Mutations in a minibinder against Elongin-A

Target, Elongin-A: MPERKRKAPTLVDLCVNVAISHVRYLGDVGETDLLLLDRILPHCTLDQLMHVEKSTVGRDLSPVTDKLWKRFYELQFGEANANLAIERMSRCKASFRWRDLYEAKLKVIAKQEDEAVARLRQSYKKEDTSMFFFYFAYLCFIAYCYDL

Starting binder, 64 residues: MSFLRLSKDKEAQDVFQLVLKMPEQAGDSKGSEIINELISELEKFDSPDAKQYISDLREYLKSN

Modelled complex:
Amino acid sequence: MPERKRKAPTLVDLCVNVAISHVRYLGDVGETDLLLLDRILPHCTLDQLMHVEKSTVGRDLSPVTDKLWKRFYELQFGEANANLAIERMSRCKASFRWRDLYEAKLKVIAKQEDEAVARLRQSYKKEDTSMFFFYFAYLCFIAYCYDL
Amino acid sequence: MSFLRLSKDKEAQDVFQLVLKMPEQAGDSKGSEIINELISELEKFDSPDAKQYISDLREYLKSN
């Protein structure tokens, strides 16, 4: 409890805390030590992490960011889907970055939604054009409401 | 000042330089908020190194 035994934080701790408080402004992290980035980058949102990686050209940040992308994958698609991805990589002896898996998963979902809409539109054309417009509008509304 | 490197503390210098790059991303007015927060935290230290960093940061604010 005693504030009298408290030593001042190190200059490293002070600077790290300031960086964390303003993580939204991070871009190119240059050659900053990965151990320091490991303390700072976990505080990024998905968009902020993407910006940091995009802005940091010529350096592979995956040693500290890959676990953060795994976390985002789990939050967006669930642990079951993340575990399936792990099993698939193990069976195929493949190693992919979680950012690449995240982006690929988004593409698969978008394609499945486009195909489902297209099949419904094709089936509906054989019945009635006026019913098509009503039905299509309803299905598009449902798809958009539950897709994000 | 010969203390700009914090003697041999490379980690402190690395993260200090990272914080200094944030104003470039944030724009001049929001960058000054970041630098002023760093100054405020450094003022809690009682050391010649911290005083030198505060002086350098204040001069940085004047040029930006």

The target site combines a largely nonpolar helix (Leu11 to His22), a loop carrying Tyr25 and the acidic Asp28, Glu31 and Asp33, and a following helix bearing Leu36. All structures and effects on binding here are computed, so they are plausible estimates rather than measurements. Each variant is made from, and compared with, the baseline: the best binder so far.

1. True or false: methionine in place of Glu11, with isoleucine in place of Leu42, strengthens predicted binding. Prediction: true, binding improves. Met11 keeps the contact with target Leu36 and packs against target Asp33, where glutamate put like charges together. Ile42, like leucine, touches target Leu14. Relief of repulsion is a plausible cause, though neither mutation is isolated. Both enter the baseline.

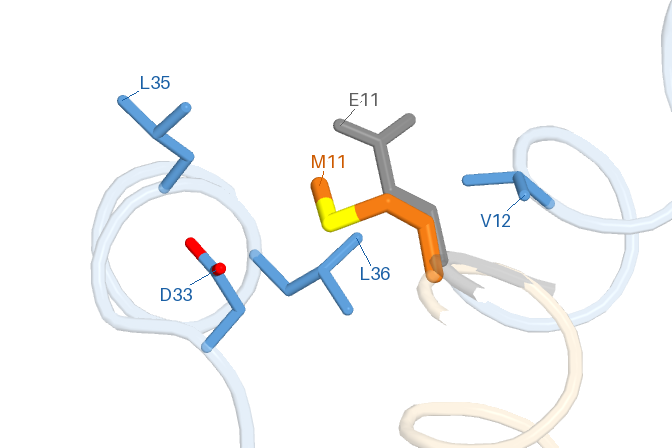
Methionine (new, orange) in place of Glu11 (old, gray), with target Asp33 and Leu36 (blue). Each close-up shows one of several predicted models, with close polar atoms joined by dashes; some don't hold up in repeat predictions, and the text doesn't count them.

2. Would asparagine in place of Phe16, with methionine in place of Lys21, disrupt binding? Prediction: yes, severely. Phe16 normally rests on target Cys15, and Lys21 forms a salt bridge with target Asp28. Losing either could matter, but the variant cannot be placed reliably enough to read its contacts.

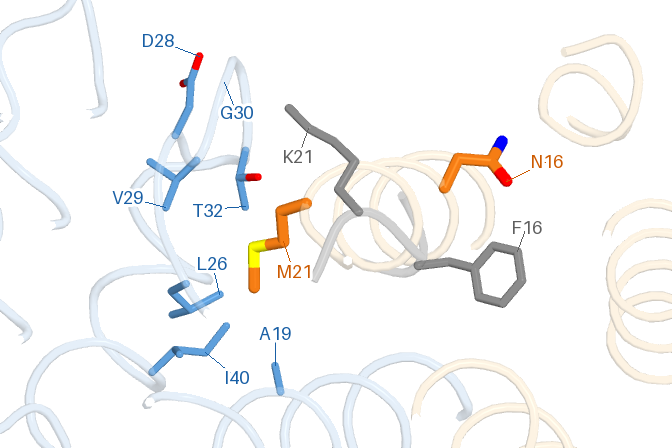
Asparagine and methionine in place of Phe16 and Lys21, with target Ala19, Leu26 and Asp28.

3. Does the variant with phenylalanine in place of Lys21 lose affinity? Prediction: yes, affinity drops. The salt bridge to target Asp28 disappears and the ring finds no lasting partner, suggesting that this acidic loop prefers a positive side chain here.

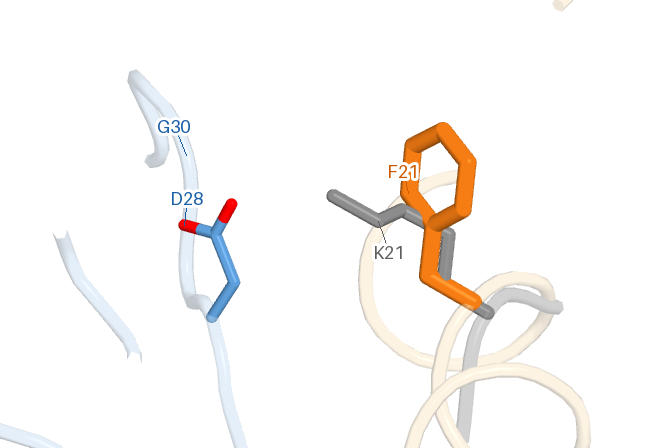
Phenylalanine in place of Lys21, with target Asp28 and Gly30.

4. Weaker or stronger: the binder with leucine in place of Met11? Prediction: weaker. Both side chains touch target Asp33 and Leu36, so the contacts leave the loss unexplained. Unbranched methionine may simply fit more easily.

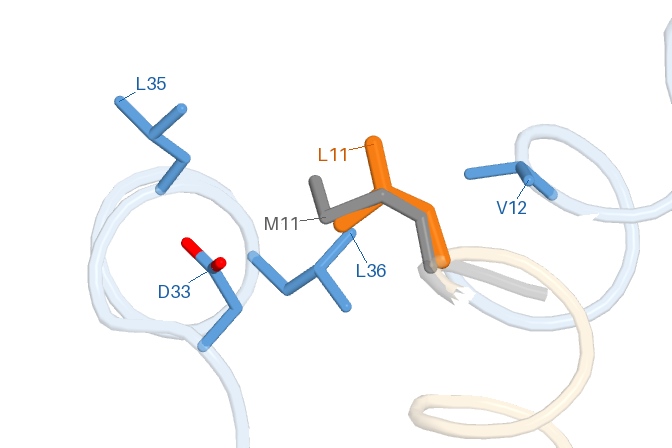
Leucine in place of Met11, with target Asp33 and Leu36.

5. Do asparagine in place of Asp28, aspartate in place of Glu33 and phenylalanine in place of Tyr53 make this a weaker binder? Prediction: yes, weaker. Binder positions 28 and 33 have no stable target contact before or after. Phe53 keeps target Leu11 and adds target Cys15, which binder Phe16 releases. No single cause stands out.

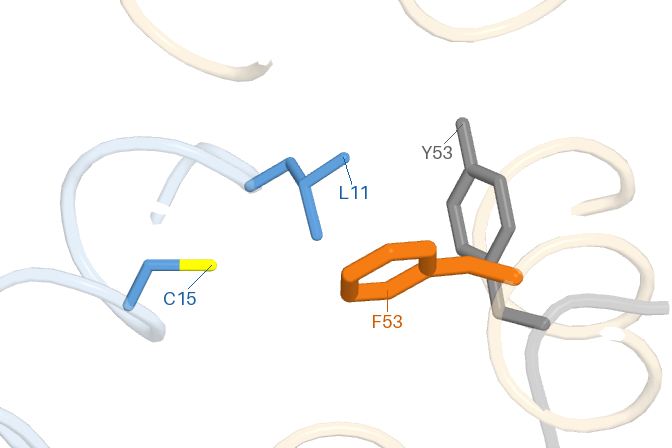
Phenylalanine in place of Tyr53, with target Leu11 and Cys15.

6. Suppose the binder has glycine in place of Gln25 and alanine in place of Ile34. Is that an upgrade? Prediction: no, a downgrade. In the baseline, Gln25 hydrogen-bonds to the backbone of target Gly27 and Asp28, while Ile34 lies against target His22 and Tyr25. The smaller residues probably give up these interactions, though the variant's pose is uncertain.

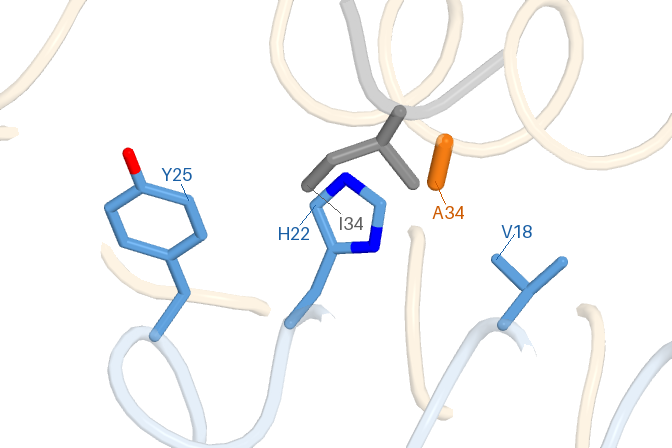
Alanine in place of Ile34, with target His22 and Tyr25.

7. True or false: tryptophan in place of Met11 strengthens predicted binding. Prediction: false; binding weakens. The ring retains target Leu36 but trades target Asp33 for Leu35. As with leucine, a less flexible shape may fit poorly.

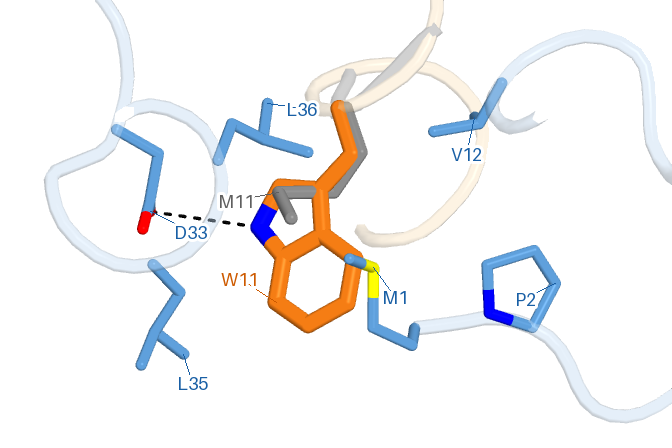
Tryptophan in place of Met11, with target Asp33, Leu35 and Leu36.

8. Would phenylalanine in place of Leu6, with glutamine in place of both Glu37 and Glu41, disrupt binding? Prediction: yes, binding suffers. Position 6 loses target Leu11. Position 37 keeps its hydrogen bond to target His22 but loses the packing, and position 41 grazes target Leu14 instead of Val18. Reduced packing may be responsible.

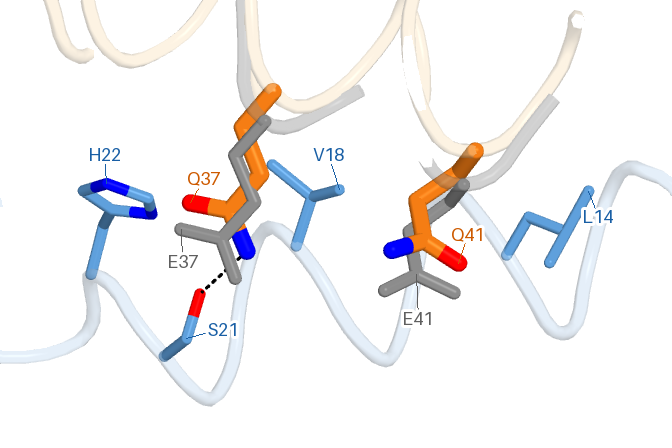
Glutamines in place of Glu37 and Glu41, with target Leu14, Val18 and His22.

9. Does the variant with phenylalanine in place of binder Asp28 lose affinity? Prediction: yes, affinity falls. Neither side chain holds a contact with the target, so the effect may be indirect: binder Met22 loses target Tyr25, although binder Val15 gains target Val12.

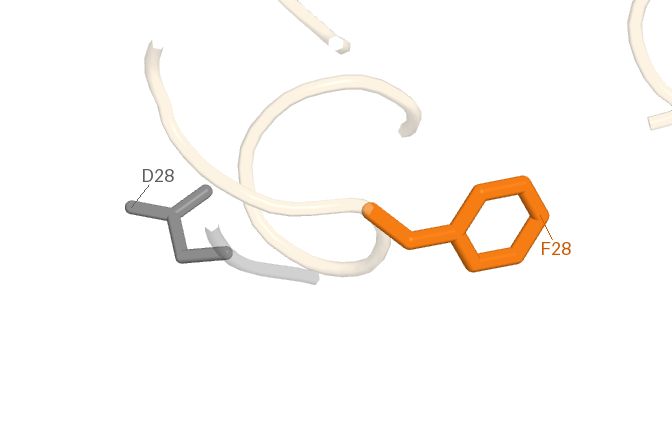
Phenylalanine in place of Asp28, the old binder overlaid on the new pose, with no target residue near enough to draw.

10. Weaker or stronger: the binder with alanine in place of Leu38? Prediction: much stronger. Leucine touches target Leu14, Cys15 and Val18, whereas alanine reaches only Val18. Binder Val19 and Glu41 now pack against that valine too, and Ile42 meets target Cys15, although other contacts with target Cys15 and Pro9 vanish. Removing bulk may let the helices settle together better. Ala38 joins the baseline.

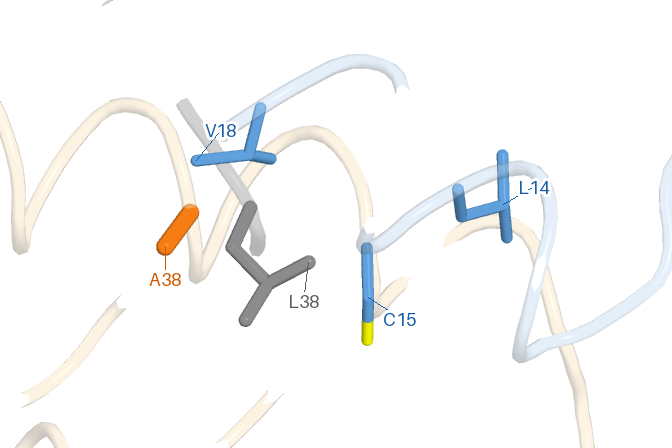
Alanine in place of Leu38, with target Leu14, Cys15 and Val18.

11. Do aspartate in place of Glu41 and serine in place of Lys44 weaken the binder? Prediction: yes, greatly. Glu41 leans on target Val18 and Lys44 on target Leu14, and both contacts disappear. Long charged residues can pack through their carbon chains, and the replacements probably lack the reach.

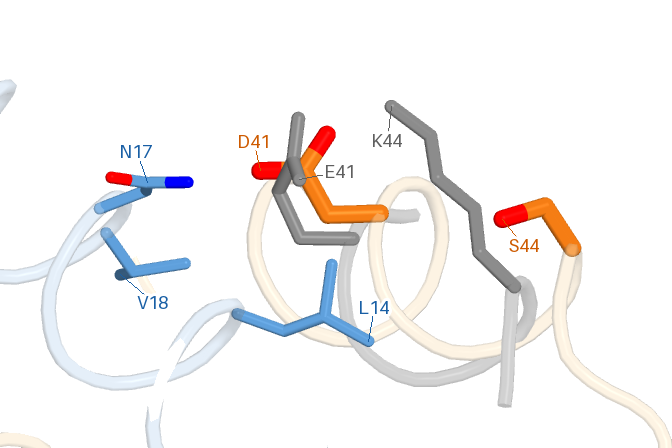
Aspartate and serine in place of Glu41 and Lys44, with target Leu14 and Val18.

12. Suppose the binder has tyrosine in place of Glu41. Is that an upgrade? Prediction: no, a large downgrade. Tyrosine keeps target Val18, adds Leu14 and hydrogen-bonds to Asn17. However, binder Ile42, Lys44 and Phe45 lose target Cys15, Leu14 and Thr10, respectively. The ring may gain its contacts at its neighbors' expense.

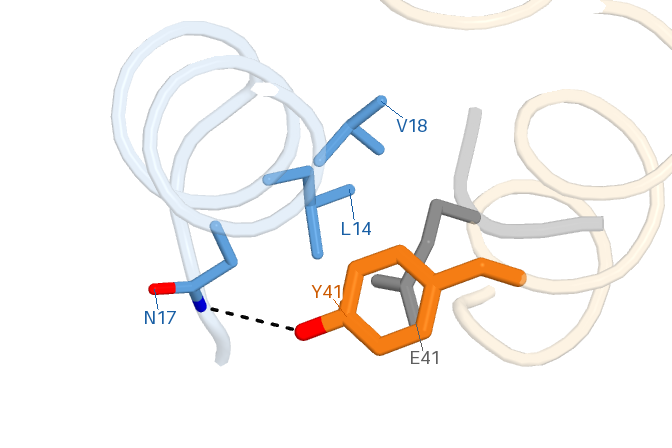
Tyrosine in place of Glu41, with target Leu14, Asn17 and Val18.

13. True or false: glutamine in place of Asp14 strengthens predicted binding. Prediction: true, binding improves. Aspartate sits near the like charge of target Asp33. Neutral glutamine instead hydrogen-bonds to the backbone of target Glu31 and Asp33 and touches Thr32, apparently turning repulsion into attraction. Gln14 is carried forward.

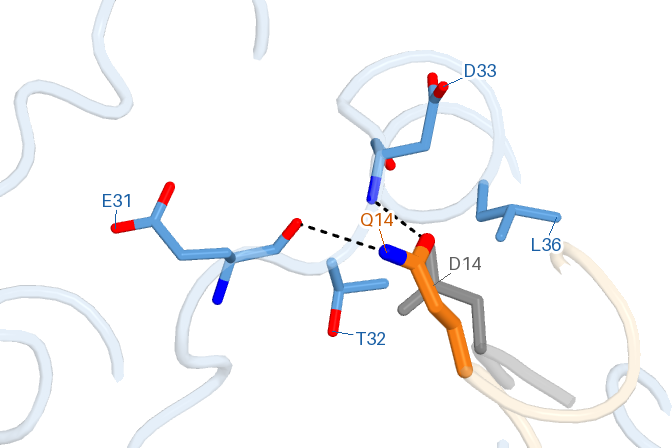
Glutamine in place of Asp14, with target Glu31, Thr32 and Asp33.

14. Would alanine in place of both Ile34 and Phe45, with glutamate in place of Ala38, disrupt binding? Prediction: yes, severely. Position 34 loses most of its hold on target His22 and Tyr25, as does position 45 on target Thr10, Leu11 and Leu14. Glu38 hydrogen-bonds to target His22 but brings bulk and charge against target Val18. These possible costs cannot be separated.

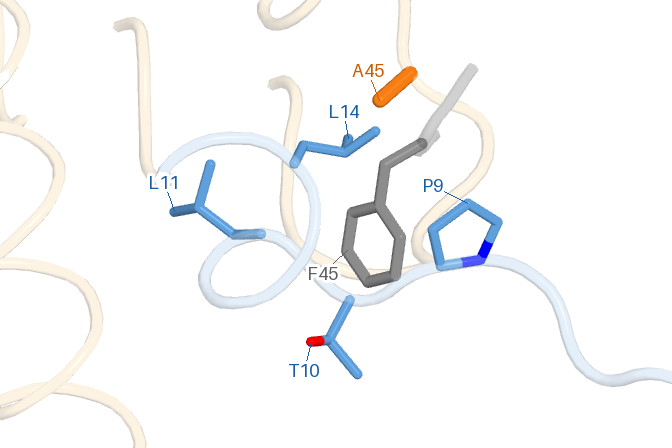
Alanine in place of Phe45, with target Thr10, Leu11 and Leu14.

15. Does the variant with aspartate in place of Phe45 lose affinity? Prediction: no, affinity is roughly preserved. Of target Thr10, Leu11 and Leu14, aspartate keeps only Leu11, while binder Glu41 gains a hydrogen bond to target Asn17. Either that bond compensates or the ring contributes little. The baseline keeps Phe45.

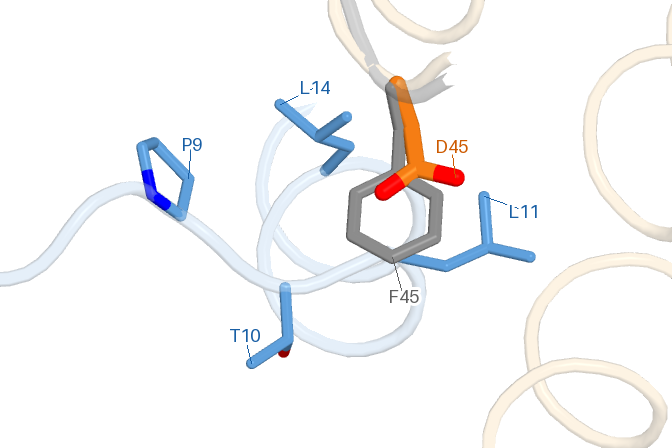
Aspartate in place of Phe45, with target Thr10, Leu11 and Leu14.

16. Weaker or stronger: the binder with isoleucine in place of Val19, histidine in place of Glu37 and glutamate in place of Asp49? Prediction: stronger. Ile19 adds target Cys15 to Val18 and Ala19. His37 keeps the hydrogen bond to target His22 and meets target Val18, which binder Ala38 releases. Glu49 packs against target Leu11, which aspartate only brushes. Each may improve the fit, and all three enter the baseline.

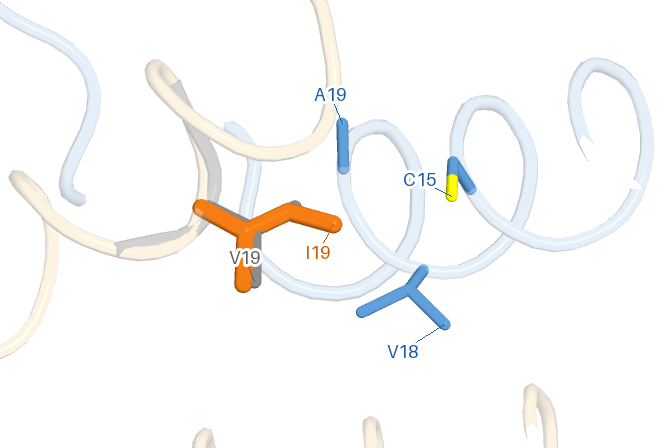
Isoleucine in place of Val19, with target Cys15, Val18 and Ala19.

17. Do arginine in place of Leu6, alanine in place of Met11 and tyrosine in place of Ile42 weaken the binder? Prediction: yes, it is weaker. Position 6 loses target Asp33. Ala11 still touches target Val12 and Leu36, and Tyr42 adds target Leu14 to Cys15. Lost nonpolar surface or crowding by tyrosine could each contribute.

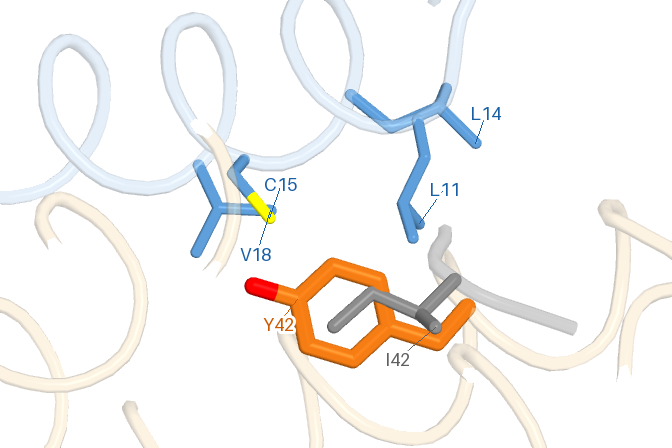
Tyrosine in place of Ile42, with target Leu14 and Cys15.

18. Suppose the binder has methionine in place of Ala50. Is that an upgrade? Prediction: no, a large downgrade. Methionine reaches target Leu14 as well as Leu11. Despite some gains elsewhere, binder Ile19, Gln25 and Ile42 lose target Ala19, Tyr25 and Cys15, respectively, suggesting that the extra bulk shifts the interface.

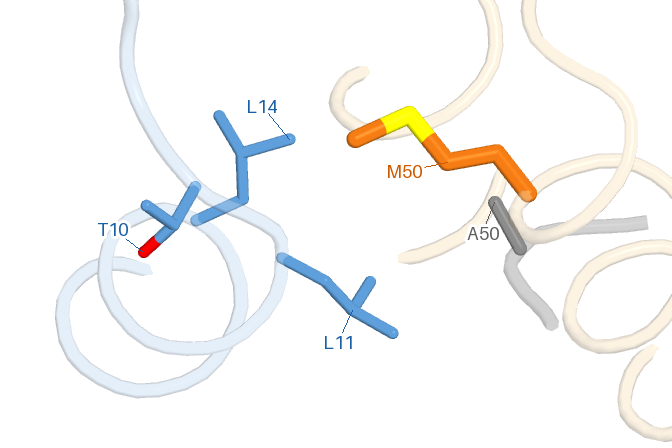
Methionine in place of Ala50, with target Leu11 and Leu14.

The best design overall is variant 16, with a confidently modelled interface and much better predicted binding than the start: MSFLRLSKDKMAQQVFQLILKMPEQAGDSKGSEIINHAISEIEKFDSPEAKQYISDLREYLKSN

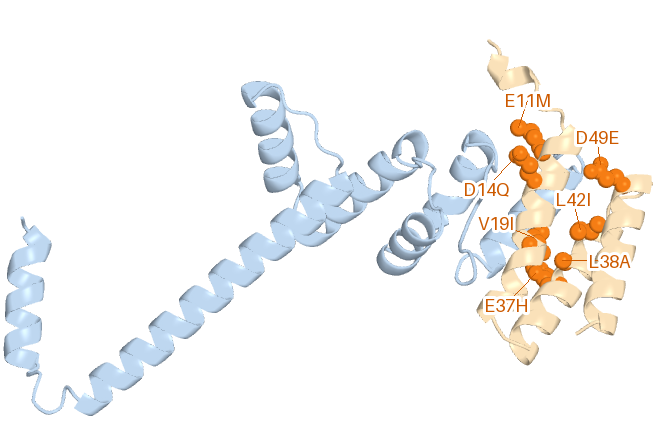
The final complex, with the target pale blue, the binder pale orange and the side chains that differ from the start as orange spheres.

Along the target's acidic loop, the predictions favor flexible methionine at binder position 11, neutral hydrogen-bonding glutamine at 14 and lysine at 21. Binder Leu18, Met22 and Ile34 supply nonpolar packing around target His22, Tyr25 and Leu26.

Against the target's nonpolar helix, they favor small alanines at binder positions 38 and 50, surrounded by Val15, Ile19, Ile42 and the long chains of Glu41 and Lys44. Ile19, His37, Ile42 and Glu49 are supported only as parts of combined mutations, and the ring of Phe45 looks replaceable.

The predictions argue against acids facing target Asp33, leucine or tryptophan at binder position 11, losing Lys21, shortening 41 and 44 together, and bulk at 38, 41 or 50. On this surface, a side chain that adds contacts of its own can still lower predicted affinity, probably by displacing its neighbors.